The starting design is a 66-residue minibinder that lays a helix and the edge of a β-sheet against a largely helical surface of the competence protein ComFB from Clostridia. All structures and changes in binding described here come from computation, not experiment.

Target sequence: MKKPVNLAEILVEQMVEEQLAKRTGMCSCDICKADIMAVALNHLPPRYTNTDKGGLYVRAGILDSQLSTDLLVEVSKAIEHIKNNPRHKPNV

Starting design: GILFRFDDPNATLEAFRDDDGDSVLAVRYRDGGRTRDMEVILPDVDSDARLIRQARNFARRMLERQ

On the binder's helix, F58 and M62 meet a nonpolar patch around target V73, while R61 and R65 form salt bridges with the acidic residues beside it. On the sheet, Y29, M38 and V40 rest against the same target helix. The backbone of binder E39 and I41 hydrogen-bonds to target R23 and Q19, and binder D22 pairs with target K22.

Binder N57, on the helix, only grazes target T69. Suppose we claim that the N57R variant is a better binder: agree or disagree? Agree, it is predicted to bind better. The arginine lies against target S65 and T69, probably because its length lets it cover surface that asparagine hardly reaches. N57R enters the parent sequence, the best design so far, on which each new variant is built.

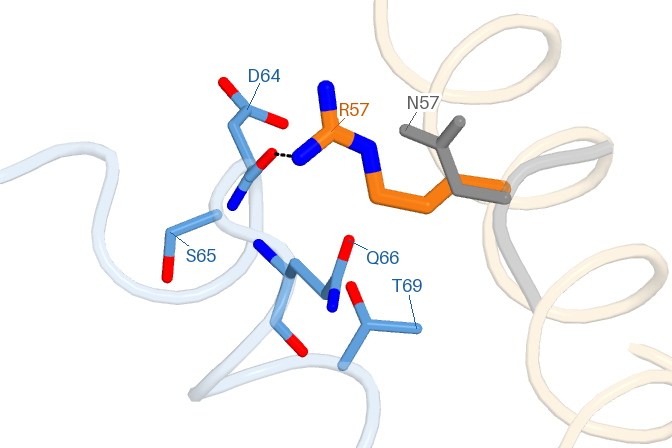
N57R near target D64, S65, Q66 and T69, with the old side chain in gray, the new one in orange and target residues in blue. These views use one predicted model apiece and draw its polar contacts as dashes; the description keeps to bonds found in a majority of the models.

Binder Y29, on the third strand, rests against target K77. Does Y29M compromise recognition of the target? Yes, severely, according to the prediction, and Y29 stays. The model cannot place this variant with confidence. A flat ring may offer the lysine's hydrocarbon stem a surface that flexible methionine cannot.

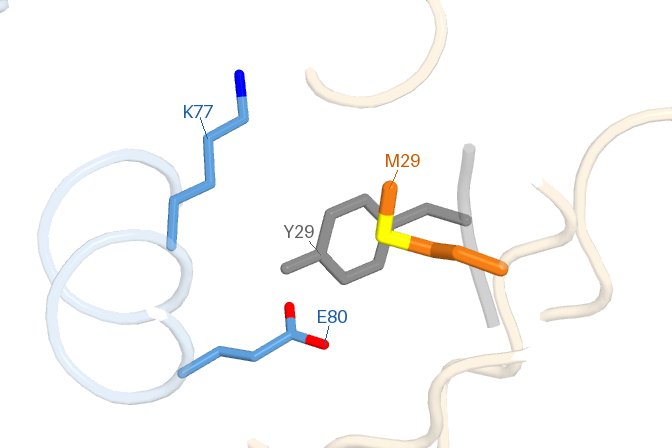
Y29M with target K77 and E80.

Binder M62, on the helix, contacts target V73. Is M62Y expected to enhance or reduce affinity? It is expected to reduce it sharply, so it is dropped. The tyrosine touches target T69 and V73 and hydrogen-bonds to D70, yet binder R57 loses its contacts and F58 leaves target L72. The bulky ring seems to win its contacts at its neighbors' expense.

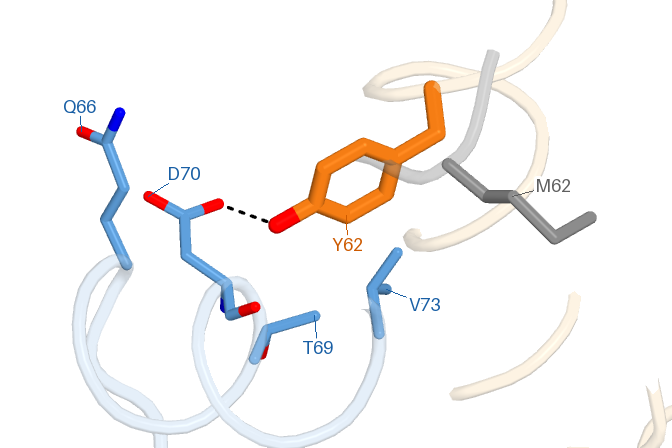
M62Y with target Q66, T69, D70 and V73.

Would combining D44K, in a binder loop with no steady target contact, and M62L, facing target V73, hurt the binder's grip? No, the grip is predicted to improve, and both substitutions are kept. K44 finds no lasting partner, and L62 just brushes target V73 and K77. These contacts do not explain the gain, and we cannot credit either substitution alone.

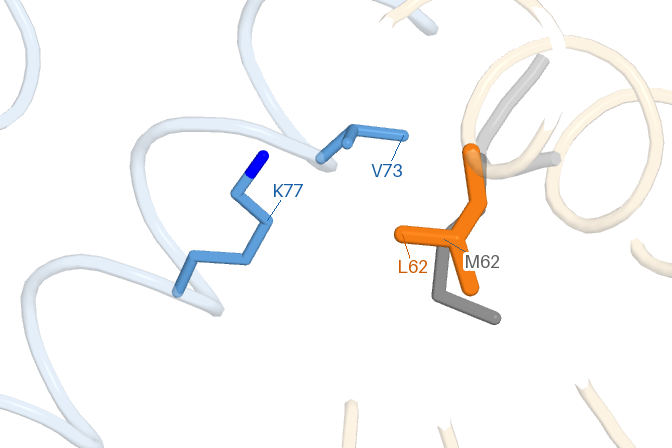
M62L with target V73 and K77.

Binder S23, on the third strand, has no stable contact with the target. Would you agree that S23G makes a better binder? The prediction says it does, and G23 joins the parent sequence. Glycine touches nothing on the target, but binder D18 and D20 now form salt bridges with target K22, which binder I41 leaves. Added backbone freedom may let this acidic turn settle around the lysine.

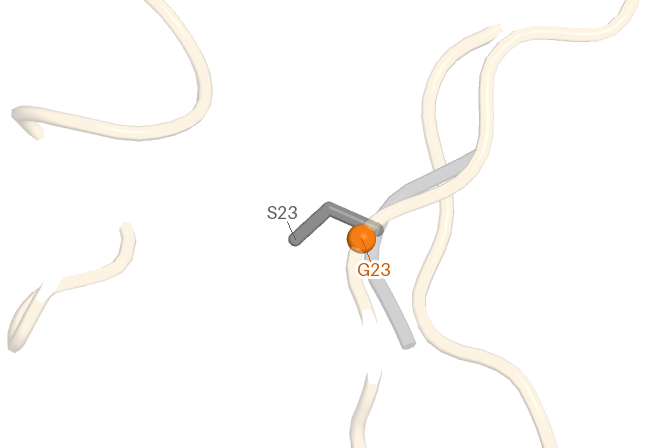
S23G, with no target residue near enough to draw.

Binder A49 sits on the helix, clear of the target. Does A49R compromise recognition? No, predicted recognition is essentially unaffected, and A49 stays. The arginine also makes no steady contact. Elsewhere, binder I41 regains target K22 and binder R36 loses some contact with target E80, to little net effect.

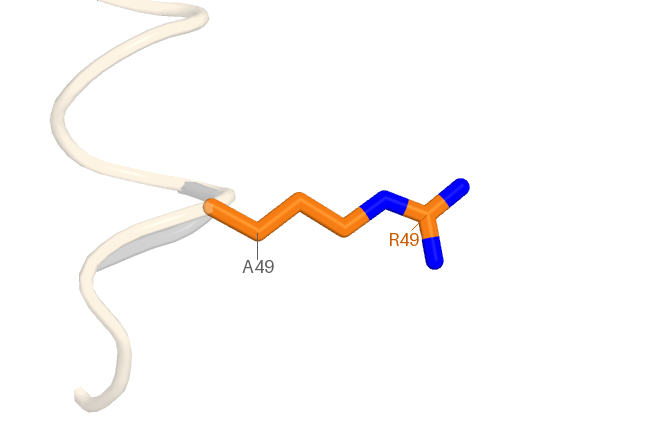
A49R, with no target residue close enough to show.

Neither binder F4, on the first strand, nor Q54, on the helix, steadily touches the target. Should F4V with Q54V raise or lower affinity? Neither is expected, and the pair is set aside. The valines do not engage the target. Binder K44 gains a salt bridge with target E18, perhaps offsetting the contacts lost between binder Y29 and target K77 and between binder I41 and target Q19.

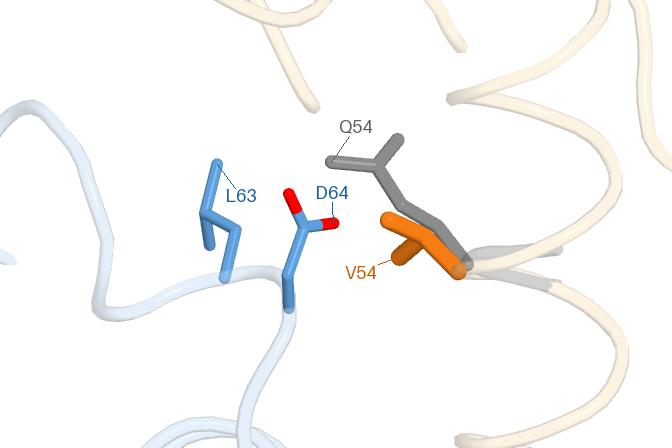
Q54V with target L63 and D64.

Binder E39, on the fourth strand, hydrogen-bonds through its backbone to target R23. Would E39Y hurt the grip? Yes, it is predicted to weaken binding greatly, so E39 remains. The backbone bond survives, but binder R36 loses its salt bridge and other contact with target E80. Removing a negative charge near target K22 and R23 may also be costly, even though E39 showed no salt bridge.

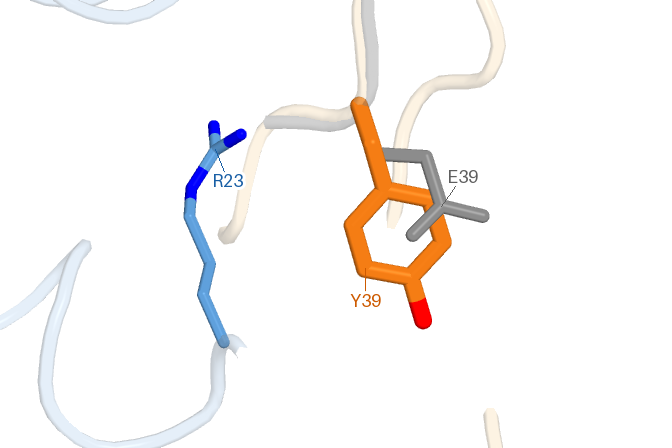
E39Y with target R23.

Binder G32 lies in a loop with no regular target contact. If someone calls G32R a better binder, should we agree? We should not: the two are about equal in the prediction, and G32 stays. The arginine finds no partner, which probably explains why so different a side chain matters so little.

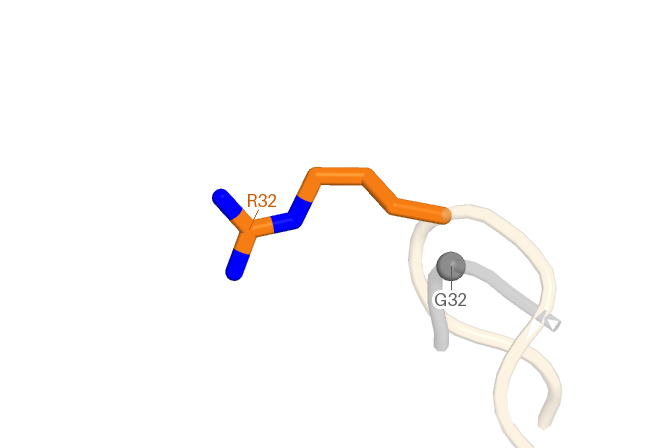
G32R, with no target residue within drawing range.

Binder L62 lightly touches target V73 and K77. Does its isomer, in L62I, compromise recognition? Yes, predicted recognition suffers badly, and L62 is retained. Isoleucine sits against target V73, and binder I41 and F58 gain contacts, but binder D18 and D20 lose target K22 and R36 loses contact with target E80. Branching next to the backbone may shift how the helix sits, with effects reaching across the interface.

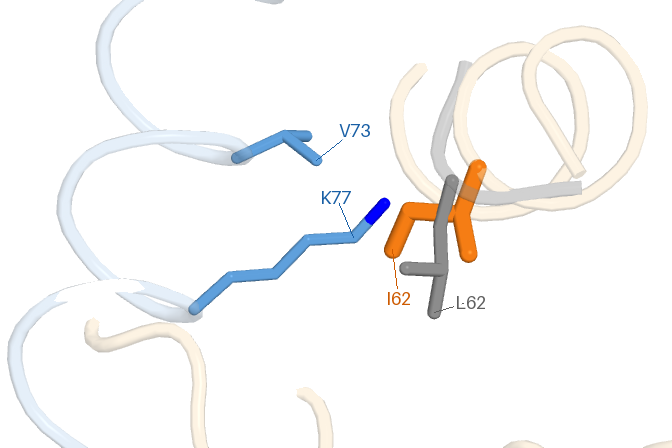
L62I with target V73 and K77.

Back at binder Y29, against target K77, is Y29N likely to enhance or reduce affinity? A large reduction is expected, and the tyrosine stays. No reliable binding arrangement emerges. Small, polar asparagine fares as poorly as nonpolar methionine, suggesting that the aromatic ring matters, whether for the contact or for the binder's own fold.

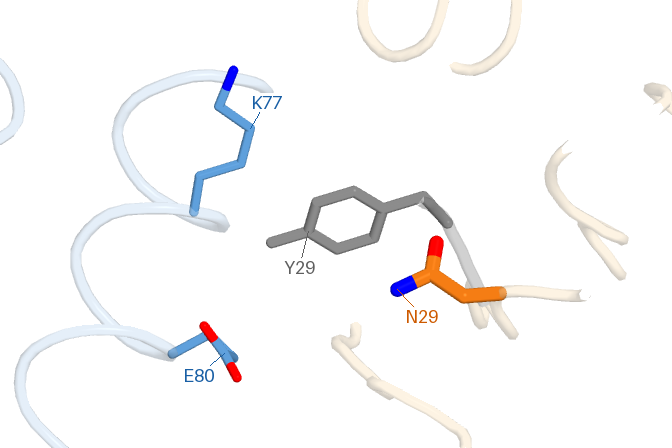
Y29N, laid onto the parent sequence's pose, with target K77 and E80.

Binder R57 lies against target S65 and T69. Would reverting it, with R57N, hurt the grip? No, predicted binding holds about steady, and with nothing gained R57 is kept. Asparagine only skims those same residues. The arginine's earlier advantage therefore seems to depend on the surrounding sequence.

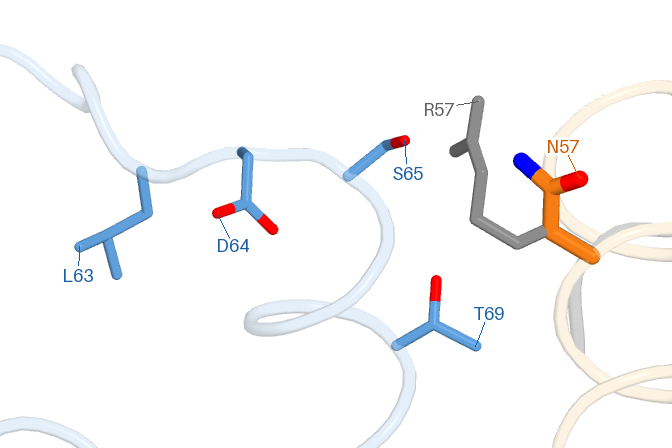
R57N with target L63, D64, S65 and T69.

Binder D19, in a loop, and Q54 both lack steady target contacts. Take the claim that D19A with Q54V binds better: do you accept it? The prediction puts it about level with the parent sequence, which stands. A19 makes no contact, and V54 grazes target D64. Binder K44 pairs with target E18 while I41 loses some contact with target Q19, possibly an even trade.

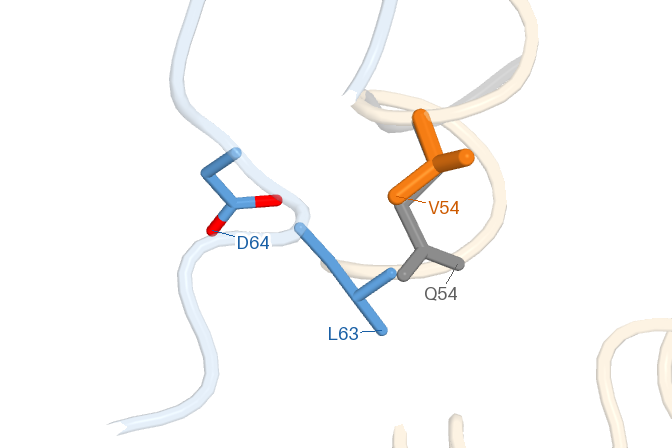
Q54V, from the variant with D19A, beside target L63 and D64.

Binder D8, on the first strand, likewise has no lasting target contact. Does D8H with Q54V compromise recognition? No, computed recognition is much the same, and neither is adopted. Both new residues stay unengaged. The same exchange involving binder K44 and I41 recurs, so it appears to follow Q54V without bringing any benefit.

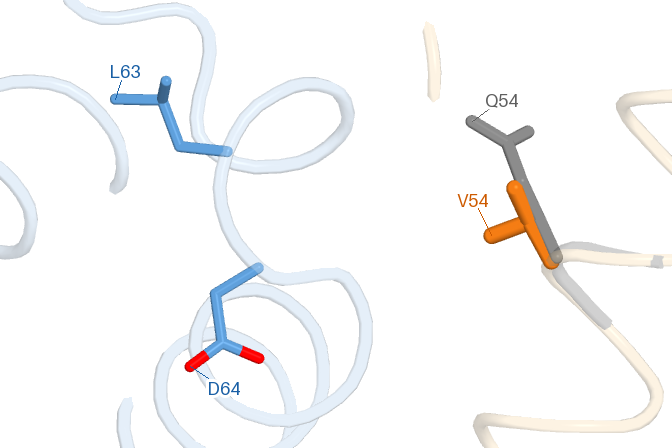
Q54V, from the variant with D8H, beside target L63 and D64.

Binder R61, on the helix, contacts target Q66 and T69 and forms a salt bridge with D70. Would you expect R61F to enhance or reduce affinity? The expectation is a steep reduction, so R61 stays. The variant's placement on the target becomes uncertain. Phenylalanine cannot pair with aspartate and is probably a poor match for this polar patch.

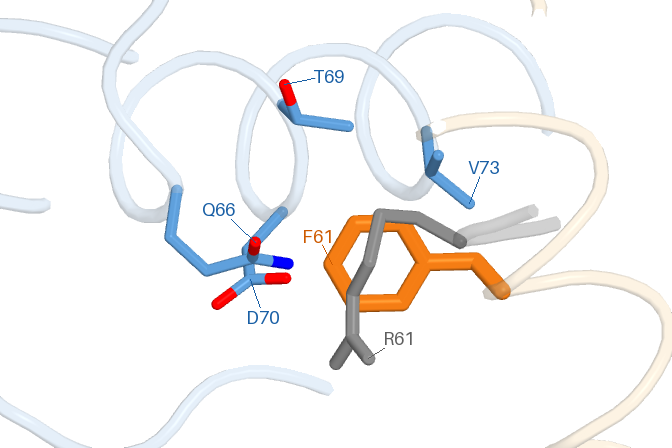
R61F with target Q66, T69, D70 and V73.

Binder F58, on the helix, covers target L72 and V73. Would F58M loosen the grip? Yes, predicted binding is far weaker, and F58 is kept. Methionine touches both residues plus target T69, and binder I41 and L62 gain contact too. However, binder D18 and D20 lose target K22, and R36 loses contact with target E80. The rigid ring may hold the binder in a position that a flexible chain does not.

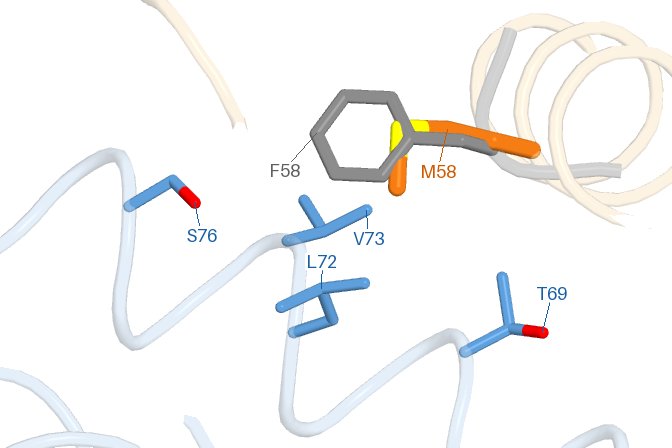
F58M with target T69, L72, V73 and S76.

The best design overall carries S23G, D44K, N57R and M62L. It is predicted to bind far better than the start, with a confidently modelled interface.

Final design: GILFRFDDPNATLEAFRDDDGDGVLAVRYRDGGRTRDMEVILPKVDSDARLIRQARRFARRLLERQ

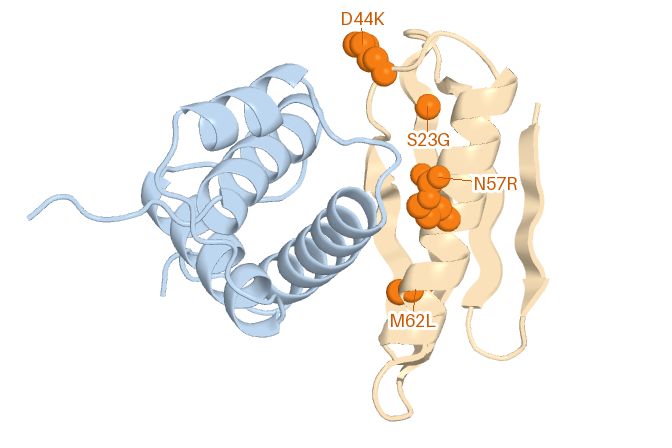
The final complex, with the target in pale blue, the binder in pale orange and side chains that differ from the start as orange spheres.

What, then, does this target want? The predictions favor aromatic rings at binder positions 58, over target L72 and V73, and 29, beside target K77. Binder M38 and V40 add nonpolar contact, though neither was varied. At position 62, leucine or methionine is accommodated, while bulky tyrosine and β-branched isoleucine are best avoided.

Around that center, the predictions favor complementary charge. Binder R61 and the untested R65 meet target D70, with R65 also reaching E74, and binder R36 pairs with target E80. Binder D18, D20 and D22 gather around target K22, apparently helped by glycine at binder position 23. Keep the backbone hydrogen bonds of binder E39 and I41, and avoid trading the charge at 39 or 61 for an aromatic ring. Arginine at 57 is useful in some settings, while the substitutions tried at binder positions 4, 8, 19, 32, 49 and 54 offer no predicted gain. Above all, judge a substitution by the whole interface, since extra local contact can come with much weaker predicted binding.